# Mutating a minibinder against a tyrosine phosphatase domain protein

The target is Tyrosine specific protein phosphatases domain-containing protein.

Target sequence: MSDNIISIIDLNSNLDETYERLKPKKHNIYWNVLDCYSVQDYKPITNNALLIRMLEPIRGNKCYDLDIKNINLYKEVVCIRCDDIEKQIQEQTILFNDNHAKQIQTTLYNNYDEIVVHCNAGISRSAGIMLAVAEYLNDTEMIDYINKCGFYMPNRYITKVLLNTLNKEVK

Starting binder sequence: NETEKKFEKVLKRLKFRSEVFLEKLQQKYLYDESDDSYEEKIQKVADAMKNFFAAFFKRNKKVIDDYFAQ

All structures and binding outcomes here are computed predictions, not measurements.

## Mutant 1: R59P

R59, in binder helix 2, hydrogen-bonds to target Y145 and rests against target F151. Predicted binding after R59P is worse than that of the starting design, which remains the running best. Proline only grazes target E17, and the binder shifts. Losing both contacts probably matters, and proline may also disturb the helix.

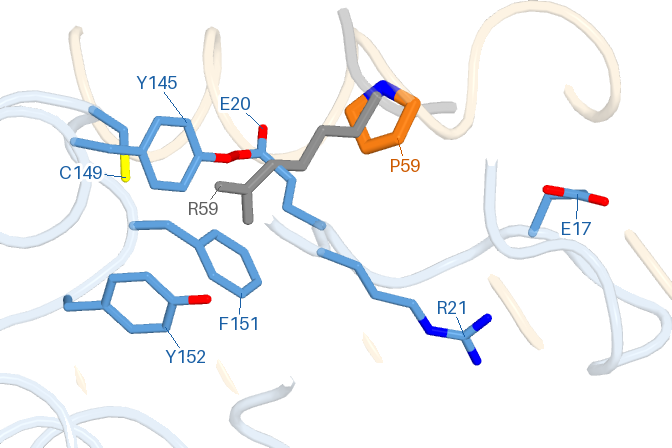
R59P near target Y145, F151 and Y152, with the old side chain gray, the new one orange and target residues blue. Only one of the repeated predictions is pictured each time, with dashes for its possible hydrogen bonds; the text goes by what most predictions agree on, which may be fewer bonds.

## Mutant 2: F16I

In helix 1, binder F16 lies against target D35, Y37, N120 and A121. The F16I variant is a keeper, predicted to bind better. Isoleucine retains Y37 and A121, and the binder resettles so that its K9 and K12 reach target Y37 and its R13 meets target D35. The smaller side chain may let this stretch of helix seat more snugly.

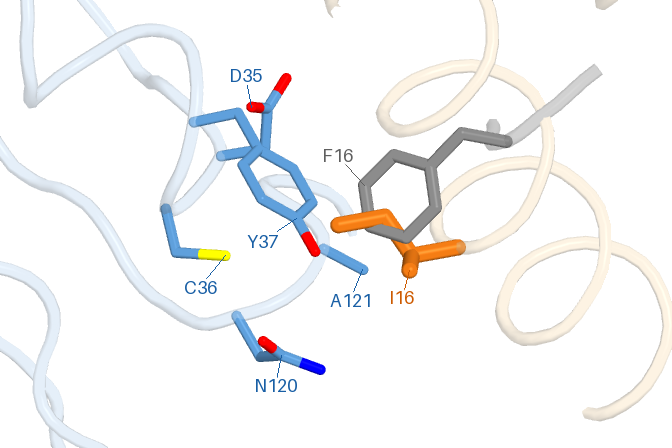
F16I beside target D35, Y37, N120 and A121.

## Mutant 3: R17L

Binder R17, in helix 1, forms salt bridges with target E17 and D35 and touches target I123 and F151. Modeled binding by the R17L variant trails far behind that of the running best. In a shifted pose, leucine contacts target A121, I123 and F151 but cannot pair with either acid. Nonpolar contact is apparently a poor substitute for the charge.

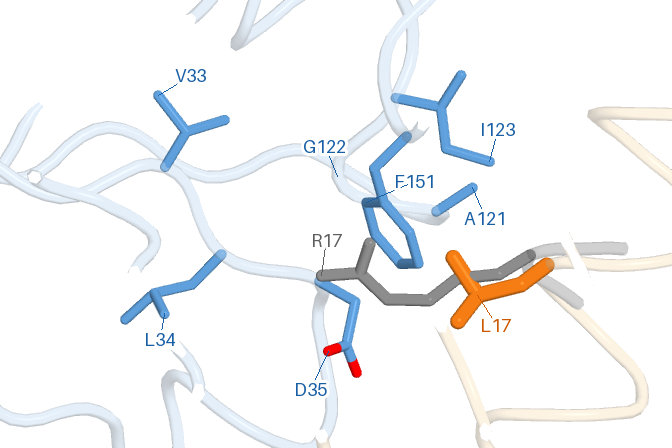
R17L among target D35, A121, I123 and F151.

## Mutant 4: I16R

Binder I16 sits against target Y37 and A121. If I16R is introduced, binding is expected to weaken sharply, so isoleucine stays. Arginine adds hydrogen bonds to target Y37 and N120, but binder R13 loses its salt bridge to target D35, and binder K9 comes off the Y37 side chain. A third arginine beside binder R13 and R17 may crowd or repel its neighbors.

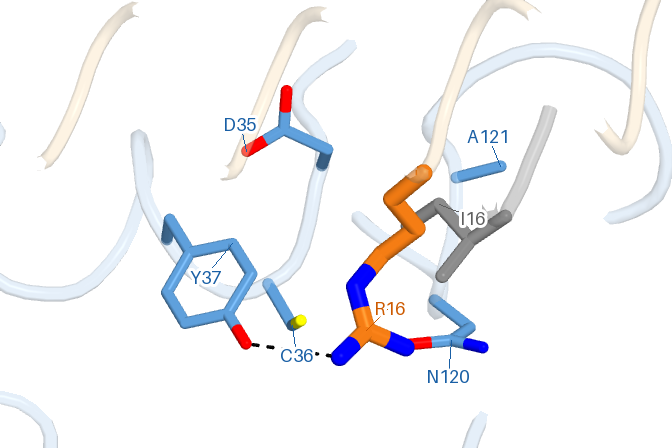
I16R beside target D35, Y37 and N120.

## Mutant 5: K24V

Binder K24, in helix 1, pairs with target D84 and E86, hydrogen-bonds to target S124 and touches target M153. What is modeled here is K24V, and it appears to impair binding severely. Valine keeps only M153. The binder moves, bringing its E23 near the like-charged target D84 and breaking the bridge from its R17 to target D35. Lysine likely anchors this end of the helix to the acidic patch.

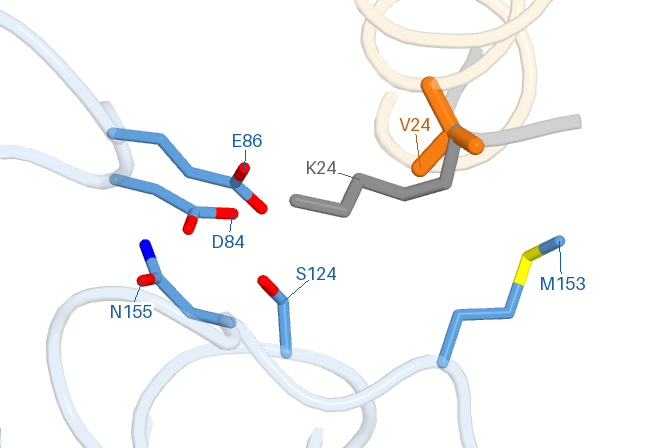
K24V near target D84, E86, S124 and M153.

## Mutant 6: K9L

Early in helix 1, binder K9 touches target Y37, hydrogen-bonds to target Q40 and forms a salt bridge with target D41. Swapped into the running best, K9L does little to predicted binding and is not kept. Leucine holds only Y37, which suggests that the two polar contacts add little net benefit.

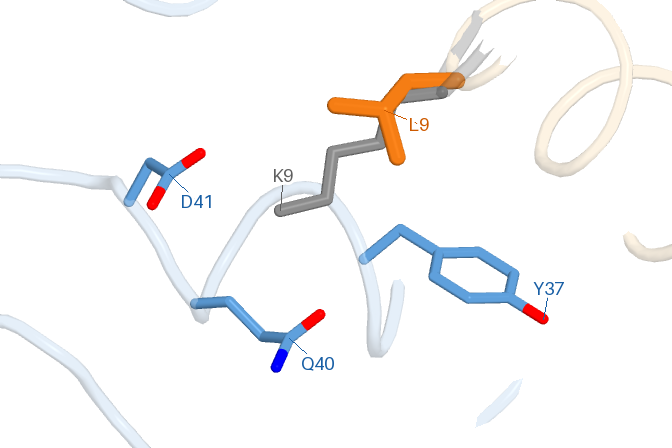
K9L near target Y37, Q40 and D41.

## Mutant 7: R13S

Binder R13, in helix 1, bridges to target E17 and D35, leans on target Y37 and hydrogen-bonds to target S38. Computed binding after R13S is better than that of the running best, and the mutation carries forward. Serine hydrogen-bonds to D35, binder R17 gains hydrogen bonds to the backbone of target V33 and G122, and binder I16 reaches target N120. A small polar neighbor may give R17 room to settle.

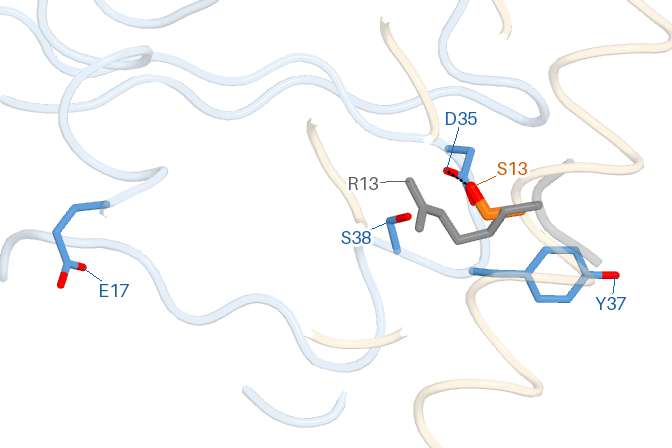
R13S near target E17, D35, Y37 and S38.

## Mutant 8: L25A+A55I

Binder L25 in helix 1 touches target M153, and binder A55 in helix 2 touches target F151. The L25A+A55I variant is predicted to bind better and becomes the running best. Alanine scarcely reaches M153, isoleucine lies against F151, and binder N51 gains a hydrogen bond to the backbone of target C149. Fuller nonpolar cover of F151 is a plausible reason, but neither mutation is tested alone.

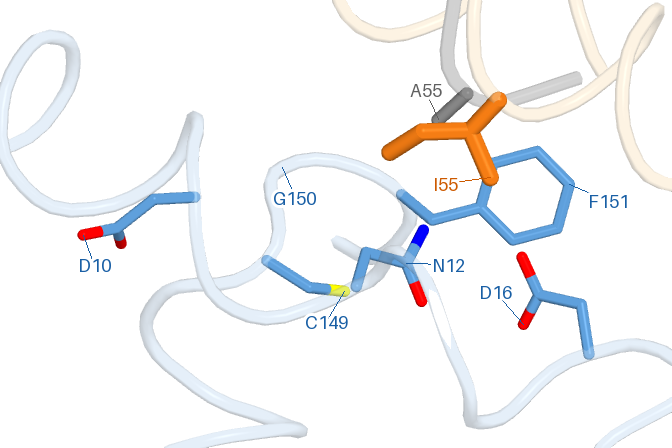
A55I near target C149, G150 and F151.

## Mutant 9: K12R+F56R

Binder K12 in helix 1 rests on target Y37, and binder F56 in helix 2 on target F151. Predicted binding by the K12R+F56R variant trails that of the running best. Both arginines keep those partners, but binder F21 and R59 lose contact with target Y152. A charge may sit poorly in the nonpolar cluster around F151, though K12R could share the blame.

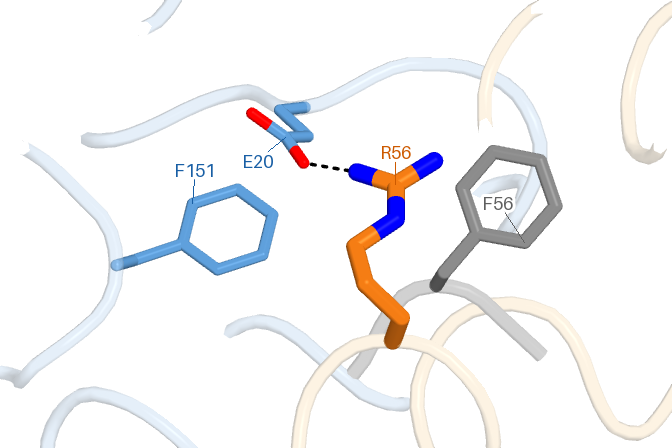
F56R near target E20 and F151.

## Mutant 10: N51V

In helix 2, binder N51 hydrogen-bonds to the backbone of target C149. If N51V is introduced, binding is expected to stay about the same, so asparagine remains. Valine gives up the bond and touches target G150, perhaps an even trade.

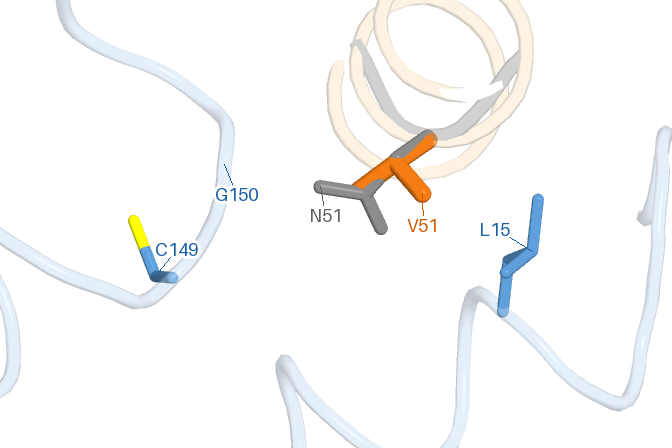
N51V near target C149 and G150, with the old binder laid onto the new pose.

## Mutant 11: K24W+I55L

Binder K24 now pairs with target D84 and touches target M153, while binder I55 meets target F151. The model here is K24W+I55L, and the pair appears to impair binding. Tryptophan hydrogen-bonds to D84 and spreads over target E86, S124, M153 and N155, and leucine touches target G150 and F151. The lost salt bridge is a likely cause, as with K24V, but the effect of I55L cannot be separated.

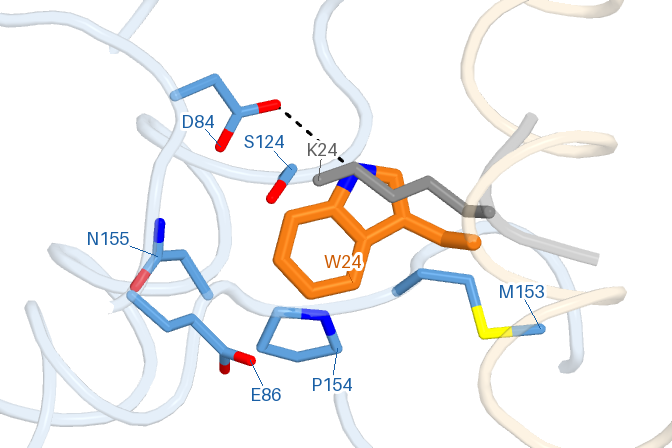
K24W among target D84, E86, S124, M153 and N155.

## Mutant 12: Q26L+D32A

Neither binder Q26 in helix 1 nor binder D32 in the loop makes lasting contact with the target. Placed in the running best, Q26L+D32A leaves predicted binding essentially unaltered and is set aside. The new side chains also stay off the target, which probably explains the result.

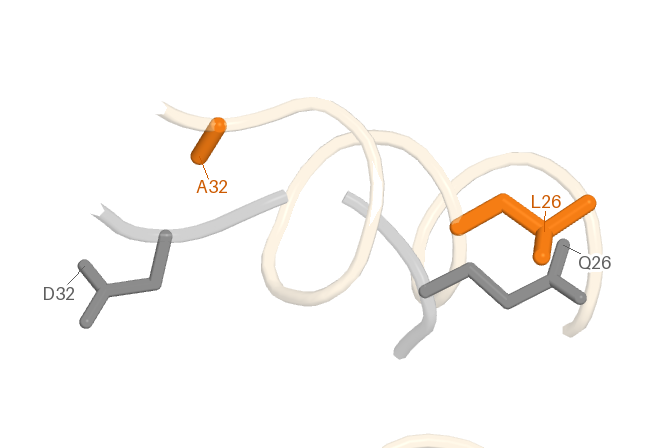
Q26L+D32A, with no target residue near enough to draw.

## Mutant 13: I16R

Binder I16 now contacts target Y37, N120 and A121. Modeled binding after I16R is on par with that of the running best, which keeps isoleucine. Arginine holds all three partners and again hydrogen-bonds to Y37 and N120. Its heavy cost in mutant 4 is gone, plausibly because R13S has removed a neighboring arginine, although L25A+A55I has also entered since.

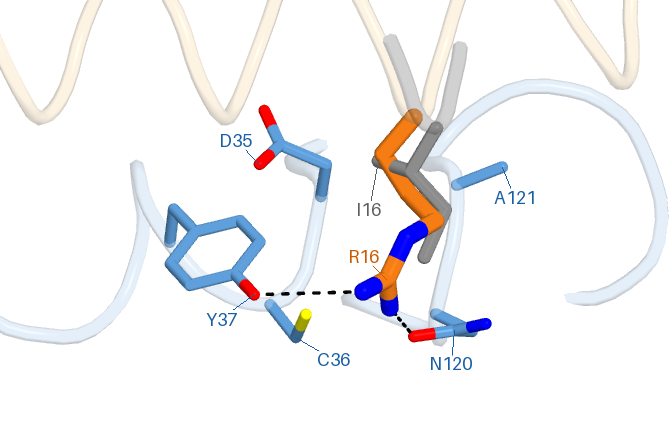
I16R beside target Y37, N120 and A121.

## Mutant 14: N51Q

Binder N51 offers its amide to the backbone of target C149. The N51Q variant shows no real gain or loss in predicted binding and is not adopted. Glutamine makes the same hydrogen bond. Taken with N51V, this points to a tolerant position.

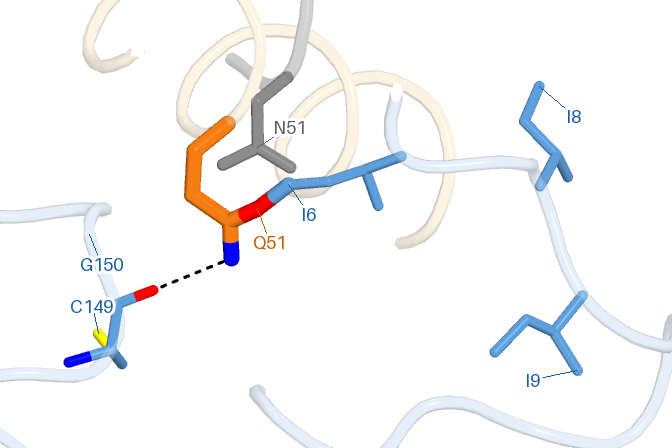
N51Q near target I8, I9, C149 and G150.

## Mutant 15: F21Y

Binder F21, in helix 1, nestles among target I123, G150, F151, Y152 and M153. Computed binding by the F21Y variant resembles that of the running best, so phenylalanine stays. The pose shifts, and tyrosine keeps these partners while adding a hydrogen bond to the G150 backbone. The shared aromatic ring seems to do the work.

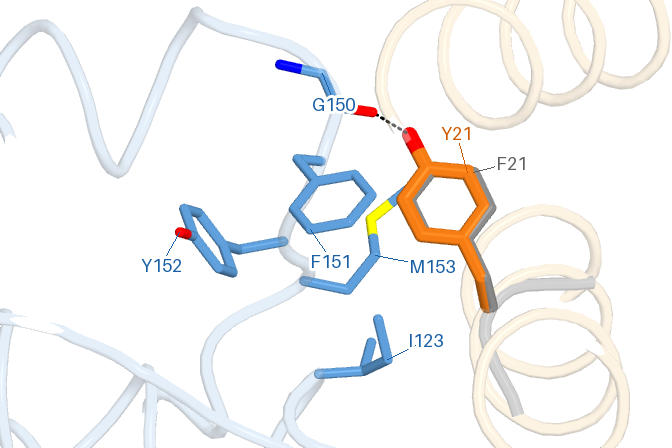
F21Y among target I123, G150, F151, Y152 and M153.

## Mutant 16: K44S

Binder K44, in helix 2, has no consistent partner on the target. With K44S introduced, binding is expected to stay about the same, and the running best stands. Serine finds no partner either, so the position probably lies outside the interface.

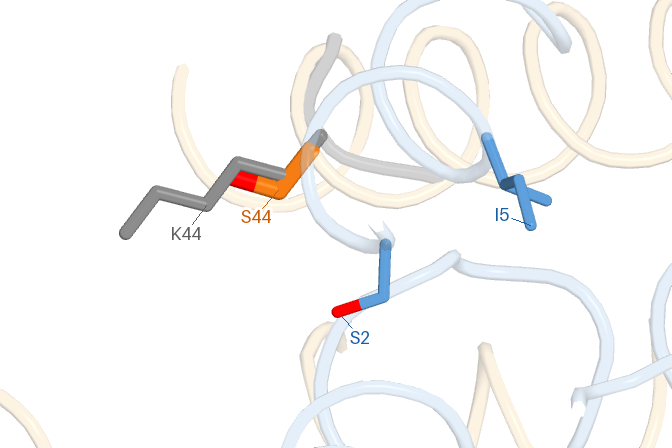
K44S with target S2 and I5.

## Mutant 17: I16K

Binder I16 still lies against target Y37, N120 and A121. What is modeled is I16K, and it appears to leave binding largely unaffected, so it is not carried forward. Lysine touches the same residues, its aliphatic stem perhaps standing in for isoleucine.

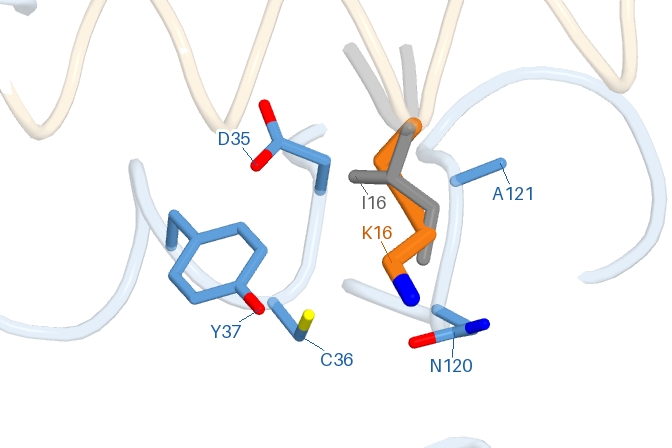
I16K beside target Y37, N120 and A121.

## F16I+R13S+L25A+A55I

The overall best design carries these four mutations. It is predicted to bind far better than the starting design, and its interface is modeled with confidence.

Final binder sequence: NETEKKFEKVLKSLKIRSEVFLEKAQQKYLYDESDDSYEEKIQKVADAMKNFFAIFFKRNKKVIDDYFAQ

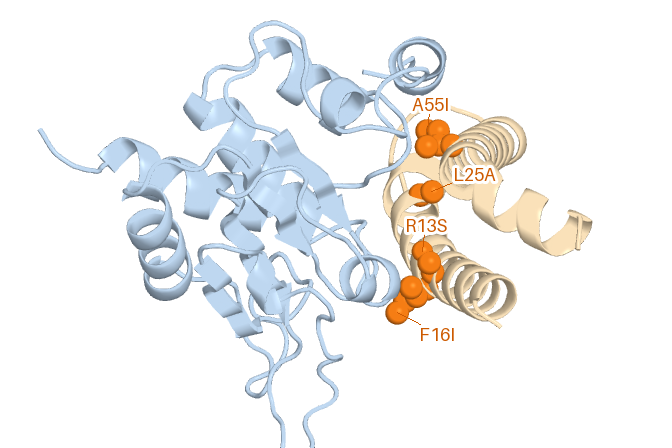
The final complex, with the target pale blue, the binder pale orange and side chains that differ from the start as orange spheres.

## What this target wants from a binder

The predictions favor two positive anchors on binder helix 1: R17 against target D35, and K24 against target D84. A single nonpolar replacement at either is very costly. Nearby, they favor small, polar serine over arginine at binder position 13, and isoleucine over phenylalanine at position 16. Arginine and lysine are tolerated at 16 in the final background, but arginine fares badly in the earlier one that still has R13.

Around target F151, the favored binder has an aromatic ring at position 21, either phenylalanine or tyrosine, and nonpolar F52, I55 and F56, with its R59 hydrogen-bonding to target Y145 and Y152. Support for I55 and F56 comes only from paired mutations. Binder positions 9, 26, 32, 44 and 51 accept the substitutions tried.

The predictions argue against uncharging the anchors, clustering arginines at binder positions 13, 16 and 17, placing proline at 59 and, less certainly, putting a charge at 56. An extra hydrogen bond, as with F21Y or I16R, does not by itself mean better predicted binding.